Researcher: Which surface of the target does the binder cover?

Modeller: The target is the curli assembly protein CsgC from Leminorella grimontii. The binder lies across strands and loops on one face of it, where nonpolar side chains sit among polar and positively charged ones. The structures and the binding changes discussed here are a computational model's predictions, not observations.

Researcher: These are the starting sequences. The target chain is MSLLLVAALSQPLWFNVQQDGANFTVVPMAKLDNACECRLVVEVKRRGAQGESLSVQRQNVSLAAGQEREMGKMTFSASRGDSVQVNVTLSDGASVSFSERWEYPPKI
The starting binder, our first baseline, is MELTLDFPLGDEDDEQTIRLTAPDASKMEIVNFPVPPDYKPEVKVKKESDGKVKVEIKIKKKKN

The predicted pose of the binder on its target:
Amino acid sequence: MSLLLVAALSQPLWFNVQQDGANFTVVPMAKLDNACECRLVVEVKRRGAQGESLSVQRQNVSLAAGQEREMGKMTFSASRGDSVQVNVTLSDGASVSFSERWEYPPKI
Amino acid sequence: MELTLDFPLGDEDDEQTIRLTAPDASKMEIVNFPVPPDYKPEVKVKKESDGKVKVEIKIKKKKN
């Protein structure tokens, strides 16, 4: 089995990203094998020459099994020297716990 | 410099917290976010002795 196939099968959270110059649109996505009454936590940390910001969204979501869902949308501009980190967590407080991170600039 | 957050709040215990820190008031980041009519923002602003400005915004559902 290739590592790519395993990664695709085990990725219940991911990000759709569009970039137009320095402008980014980032959409956290979820698709779970089983239905979930989950708690979504989205953390967005930005750092630049002008200072820093941290935003945290905490909300209940009801996900159907196999449903591909957009969890929200964020837009921002980022220049050289700026950093952005997006952390997403889905949990039901029991056996379901998934997290994923998106970063700008990307790490190699 | 500007961040827009669009996450739908709807349930009683849904919330959003935004914390901003800038080295002075002229450098504060702009954050755009919708506040549904059932929710209220609470804002705290602190200017520190070194000139830093800290802003905290909490958005929670209004109590009936």
């Amino acid at each position: 089995m290739s590592l790519l196939l395993v990664a695709a099968l085990s990725q219940p959270l991911w990000f759709n990203v569009q970039q137009d110059g320095a402008n980014f649109t980032v959409v956290p996505m979820a698709k779970l094998d089983n239905a979930c009454e989950c708690r979504l936590v989205v953390e967005v940390k930005r750092r630049g020459a002008q200072g820093e910001s941290l935003s945290v969204q905490r909300q209940n979501v009801s996900l159907a099994a196999g449903q591909e869902r957009e969890m929200g949308k964020m837009t921002f501009s980022a220049s050289r020297g700026d950093s952005v980190q997006v952390n997403v967590t889905l949990s039901d407080g029991a056996s379901v716990s998934f997290s994923e991170r998106w970063e700008y600039p990307p790490k190699i | 410099m500007e961040l827009t957050l669009d996450f739908p709040l709807g349930d009683e215990d849904d919330e959003q917290t935004i914390r901003l820190t800038a080295p002075d008031a002229s450098k504060m980041e702009i954050v755009n976010f919708p506040v549904p009519p059932d929710y209220k923002p609470e804002v705290k602003v602190k200017k520190e002795s070194d000139g830093k400005v800290k802003v905290e915004i909490k958005i929670k559902k209004k109590k009936n």

Modeller: Two binder strands pair with the target through backbone hydrogen bonds. T4 and D6 pair with target T75 and K73, while E15, T17, R19 and T21 pair with target R58, V56, L54 and E52. Between the strands, binder F7 fills a mostly nonpolar pocket, and several binder acids sit near target R39, R58 and R46.

Researcher: The first candidate is D14H + Q16I. Binder D14 forms a salt bridge with target R39, packs against Q59 and hydrogen-bonds to the backbone of N60; Q16 packs against Q57. Does this leave the affinity intact?

Modeller: No, predicted affinity drops sharply, and the baseline stays. The model finds no dependable placement for this binder, so there are no new contacts to read. Losing an acid that faces an arginine may contribute.

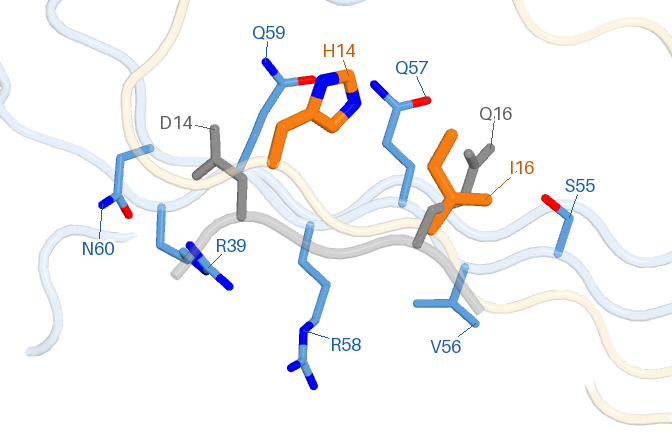
D14H and Q16I, with the old side chains in gray, the new ones in orange and target residues including R39, Q57 and N60 in blue. Here and below, any dashes link polar atoms that lie close in one sampled model; some don't hold up in repeat predictions, and the text doesn't count them.

Researcher: Next, D6Q + F7S. D6 pairs with target K73 through its backbone and packs against it; F7 packs against P28, V42, Q57, M71, G72 and M74. Does this help or hurt?

Modeller: It hurts, by a large predicted margin, so the baseline is unchanged. Q6 keeps the backbone pairing, and S7 hydrogen-bonds to target Q57, but the pocket packing is gone. Serine is probably too small and polar to replace the ring.

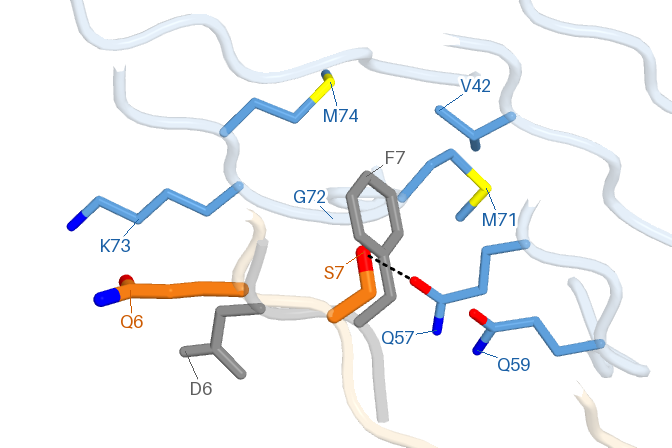
D6Q and F7S beside target residues V42, Q57, M71, K73 and M74.

Researcher: How does E15Q + A22Q compare with the baseline? E15 pairs with target R58 through its backbone, and its side chain packs on R58 and forms a salt bridge with it. A22 only brushes Q50 and G51.

Modeller: It probably underperforms, so the baseline stands. Q15 keeps the pairing and the packing but not the salt bridge, and Q22 still makes only slight contact with Q50. The lost charge at position 15 is the likelier cause.

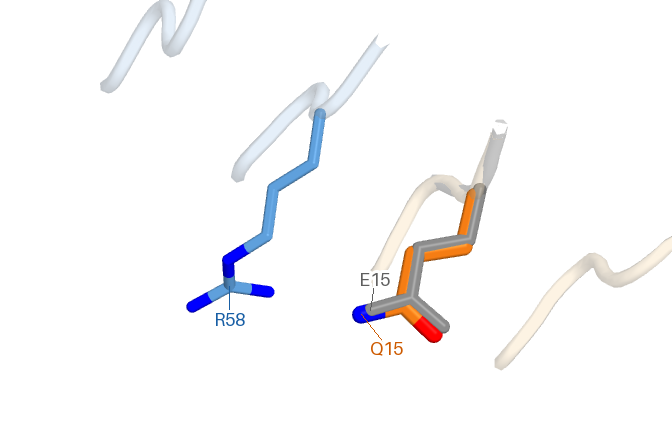
E15Q beside target R58.

Researcher: Now D14F + E15L, which replaces two neighbouring acids, one facing target R39 and the other R58. Up, down or flat?

Modeller: Down, the model predicts, and far down; the baseline remains. No reliable pose emerges. Two nonpolar side chains facing arginines would be expected to forfeit both salt bridges.

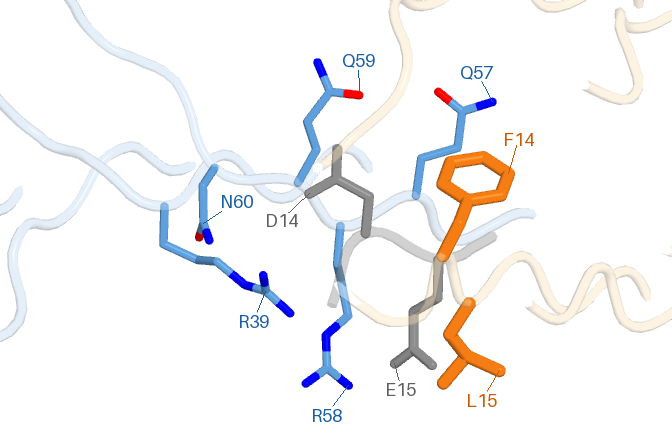
D14F and E15L near target residues R39, Q57, R58, Q59 and N60.

Researcher: Does E15K + L20F leave affinity intact? E15 has its salt bridge with target R58, and L20 packs on S53.

Modeller: No, a large drop in affinity is predicted, and the baseline holds. F20 still packs on target S53 and K15 keeps the backbone pairing, but a lysine now sits close to R58. Repulsion between like charges is a reasonable suspect.

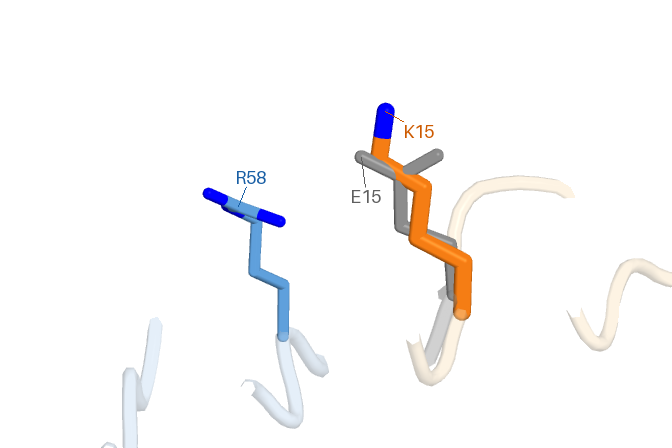
E15K beside target R58.

Researcher: Does D14N + R19E help or hurt? D14 contacts target R39, Q59 and N60, while R19 pairs with L54 through its backbone.

Modeller: It hurts, according to the prediction, and is not carried forward. N14 keeps its contacts with Q59 and the N60 backbone, and E19 keeps the pairing. However, the salt bridges from binder positions 13 and 14 to target R39 both disappear, which may weaken the hold on that arginine.

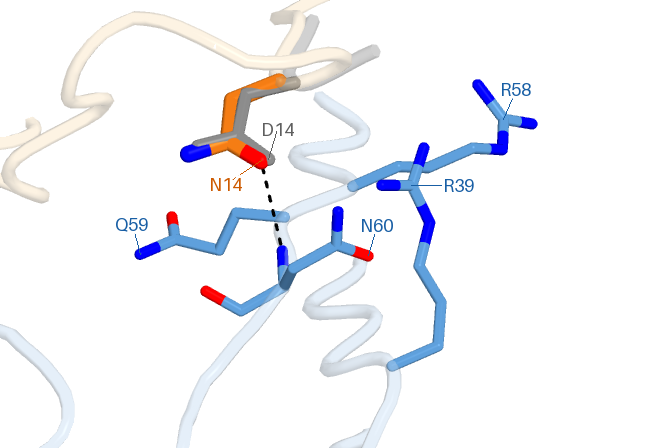
D14N near target residues R39, R58, Q59 and N60.

Researcher: How does L5I + E15Y measure up to the baseline? L5 lightly touches target V44, S55, Q57, K73 and M74; E15 is the partner of R58.

Modeller: It probably falls short, so the baseline stays. I5 touches fewer residues. Y15 keeps the backbone pairing and packs on target R58, and D13 switches its salt bridge from R39 to R58. Tyrosine carries no charge to answer the arginine, which may be part of the loss.

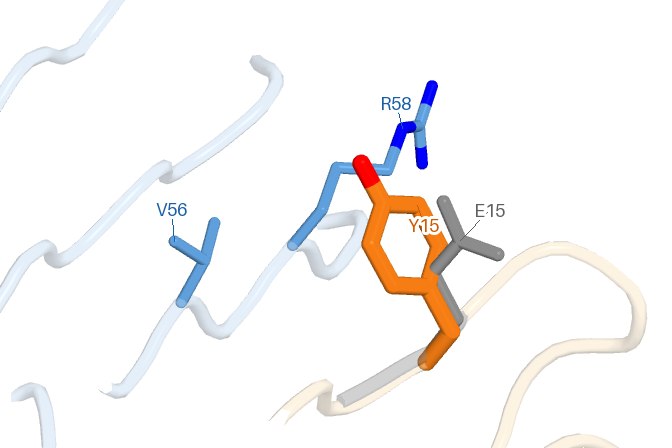
E15Y beside target residues V56 and R58.

Researcher: Up, down or flat for E2I + E29Y? E2 grazes target R46, T75, F76 and S77. E29 packs on R46, forms a salt bridge with it and hydrogen-bonds to S53.

Modeller: Flat, by prediction, so the baseline is kept. I2 grazes the same residues. Y29 packs on target R46, Q50, G51 and E52 and hydrogen-bonds to the backbone of G48. That broader contact probably offsets the lost salt bridge.

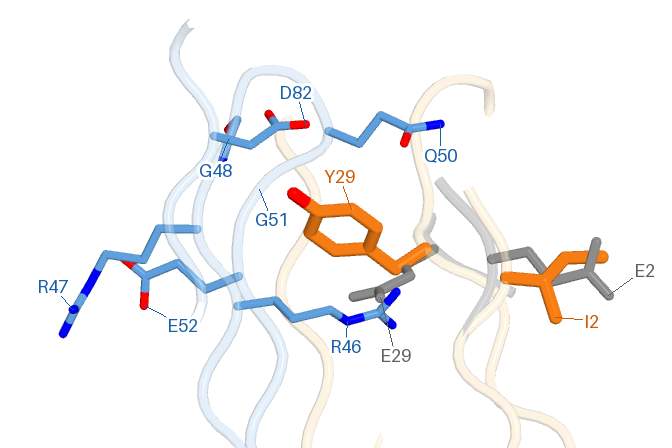
E2I and E29Y near target residues R46, G48, Q50, G51 and E52.

Researcher: Does L5M + R19W leave affinity intact? L5 makes only light contacts, and R19 meets target L54 through its backbone.

Modeller: No, predicted affinity drops, and the baseline stands. Yet M5 now packs on target V42 and V44, and W19 packs on L54 and V56 while keeping the pairing. E15 loses its packing on R58, but the contacts don't really explain the result.

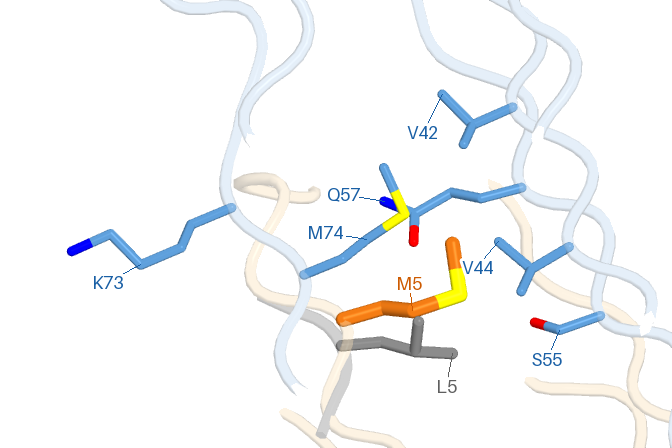
L5M near target residues V42, V44, S55, Q57, K73 and M74.

Researcher: Does T4P + D11Q help or hurt? T4 pairs with target T75 through its backbone, and D11 hydrogen-bonds to N60.

Modeller: It hurts badly in the prediction, so the baseline is unchanged. The model cannot place this binder with confidence. Proline has no backbone N–H and suits paired strands poorly, which may be the problem at position 4.

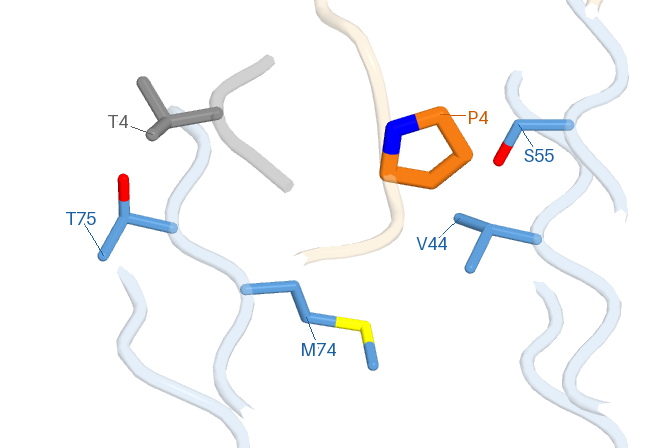
T4P laid onto the earlier design's pose, near target residues V44, S55, M74 and T75.

Researcher: How does R19Q + A22L compare? R19 has its backbone pairing with target L54, and A22 only brushes Q50 and G51.

Modeller: It probably underperforms the baseline, which remains. Q19 keeps the pairing and L22 still only brushes the same residues. Elsewhere, K27 stops packing on target Q50 and E29 on R46, but why is unclear from the contacts.

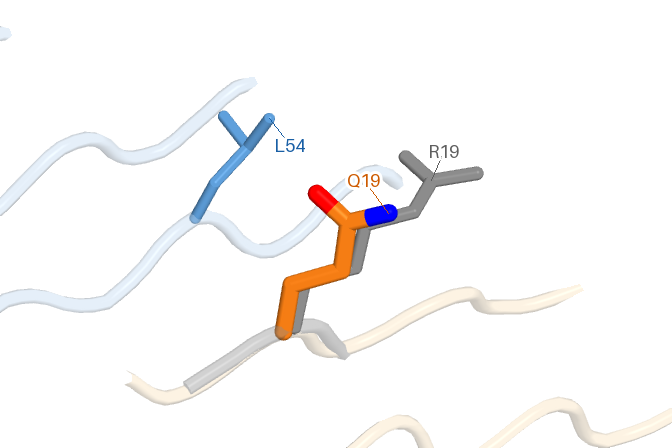
R19Q beside target L54.

Researcher: F7I + T21E puts isoleucine in the pocket and glutamate where T21 pairs with target E52 through its backbone. Up, down or flat?

Modeller: Down, and steeply, in the model's estimate; the baseline stays. No trustworthy pose comes back. Isoleucine is nonpolar but lacks the aromatic ring, which may leave the pocket poorly filled.

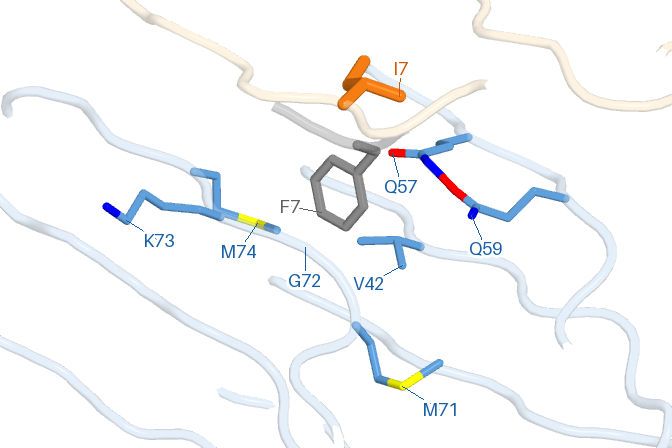
F7I near target residues V42, Q57, M71, G72 and M74.

Researcher: Does D13L + E29K leave affinity intact? D13 hydrogen-bonds to target R39 through its backbone, and also forms a salt bridge with R39 and a hydrogen bond to N60. E29 has its salt bridge with R46.

Modeller: No, a severe drop is predicted, and the baseline holds. L13 packs on target Q57 and Q59 instead, K29 finds no steady partner, and F7 loses its packing on P28, M71 and G72. Lysine at 29 brings a positive charge towards R46, a likely handicap.

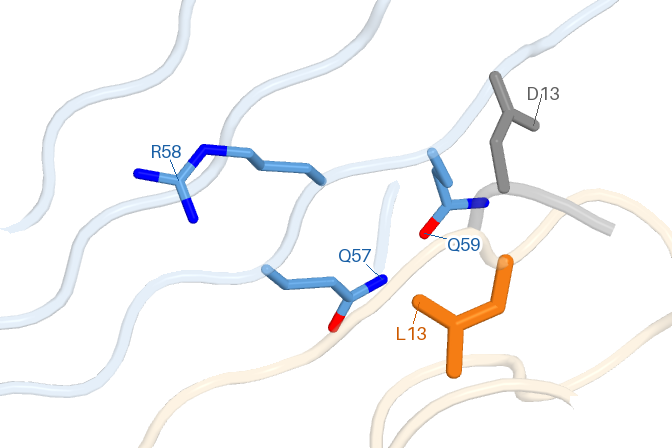
D13L, with the old binder laid onto the new pose, near target residues Q57, R58 and Q59.

Researcher: Does D13I + E29D help or hurt? It alters the same two positions, but keeps an acid at 29.

Modeller: It hurts, again by a large predicted margin, so the baseline is kept. No settled pose is available. A nonpolar side chain at 13 probably suits the polar surroundings of target R39 and N60 badly.

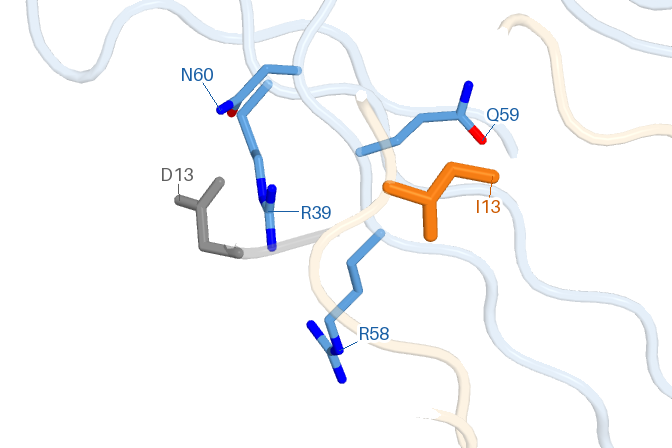
D13I laid onto the earlier design's pose, near target residues R39, R58, Q59 and N60.

Researcher: How does F7Y + D11T compare? The ring stays in the pocket with a hydroxyl added, and D11 gives up its hydrogen bond to target N60.

Modeller: It probably falls well short of the baseline, which stands. Y7 still packs on target V42, Q57, G72 and M74, but no longer on P28 or M71. T11 only grazes N60, and D13 loses its side-chain contacts with R39 and N60. The polar hydroxyl may fit this pocket poorly.

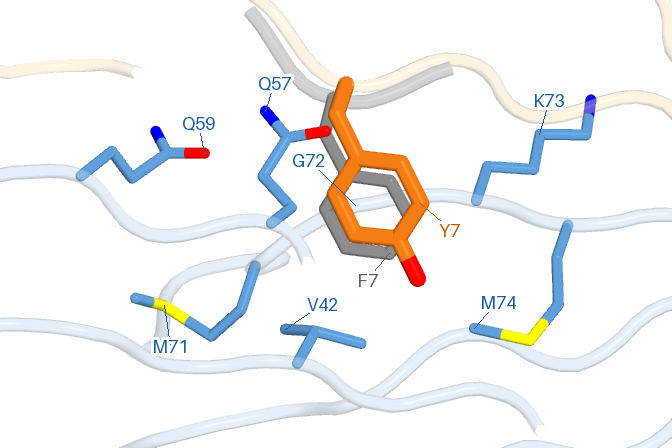
F7Y near target residues V42, Q57, M71, G72 and M74.

Researcher: Up, down or flat for Q16R + P34I? Q16 packs on target Q57, and P34 has no steady contact.

Modeller: Up, the model predicts, so both replacements enter the new baseline. R16 hydrogen-bonds to target Q57, and F7 adds packing on K73. I34 still touches nothing steadily. Arginine's longer, polar side chain may suit Q57, though the pair was only tested together.

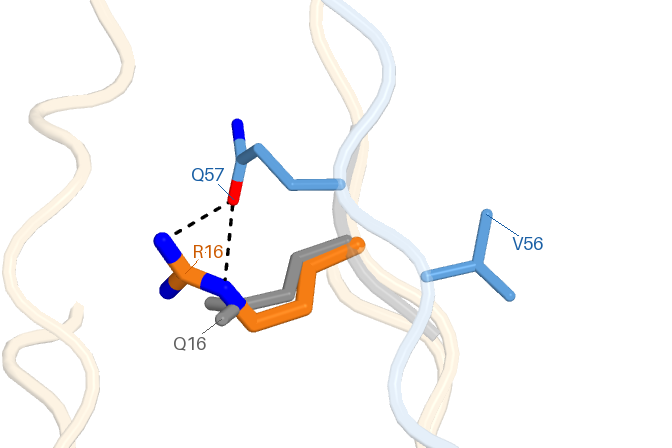
Q16R near target residues V56 and Q57.

Researcher: On that baseline, does D13N + A25P leave affinity intact? D13 has its contacts with target R39 and N60, and A25 has no steady contact.

Modeller: No, predicted affinity increases, and this candidate becomes the baseline. N13 keeps its backbone hydrogen bond to target R39. The salt bridges from D13 and D14 to R39 go, but E15 gains one, and D11 now packs on N60. Asparagine is still polar, and E15 may compensate for the lost charge. P25 makes no steady contact, so its share is unknown.

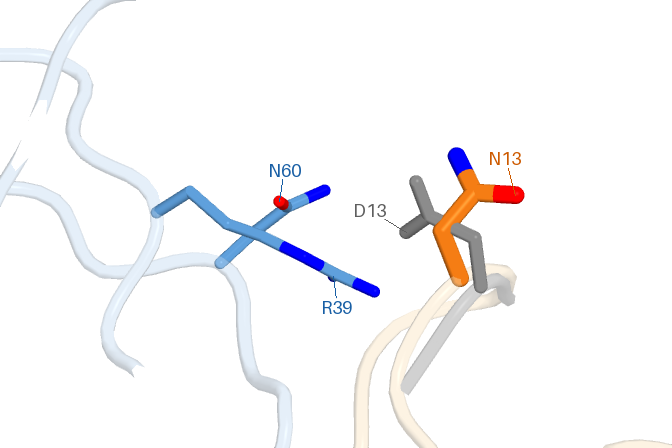
D13N near target residues R39 and N60.

Researcher: Which design ends up best?

Modeller: This last one, carrying D13N, Q16R, A25P and P34I, is predicted to bind far better than the starting design. Its sequence is MELTLDFPLGDENDERTIRLTAPDPSKMEIVNFIVPPDYKPEVKVKKESDGKVKVEIKIKKKKN

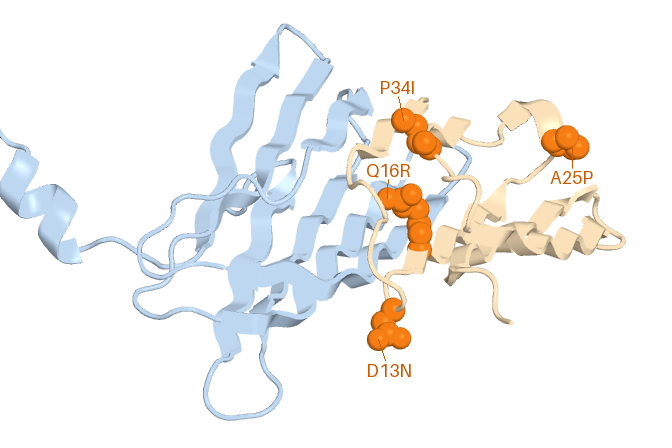
The whole final complex, with the target in pale blue, the binder in pale orange and the side chains that differ from the start as orange spheres.

Researcher: So what does this target want from a binder?

Modeller: The predictions favor phenylalanine at binder position 7, in the pocket around target V42, G72 and M74; serine, isoleucine and tyrosine all came with large losses. They favor glutamate at 15, facing R58 and finally R39 too, since neutral or positive replacements all fared worse. Position 14 favors aspartate, and 13 a polar side chain: asparagine is acceptable, leucine and isoleucine are not. At 16, arginine looks better than isoleucine for meeting Q57. Position 29 tolerates glutamate or tyrosine near R46, while lysine is best avoided. Keep the strand pairing, and keep proline out of position 4. Arginine at 19 also seems worth keeping, though the contacts don't say why. Every candidate joined two replacements, so each lesson stays provisional, firmest where several variants at one position agree.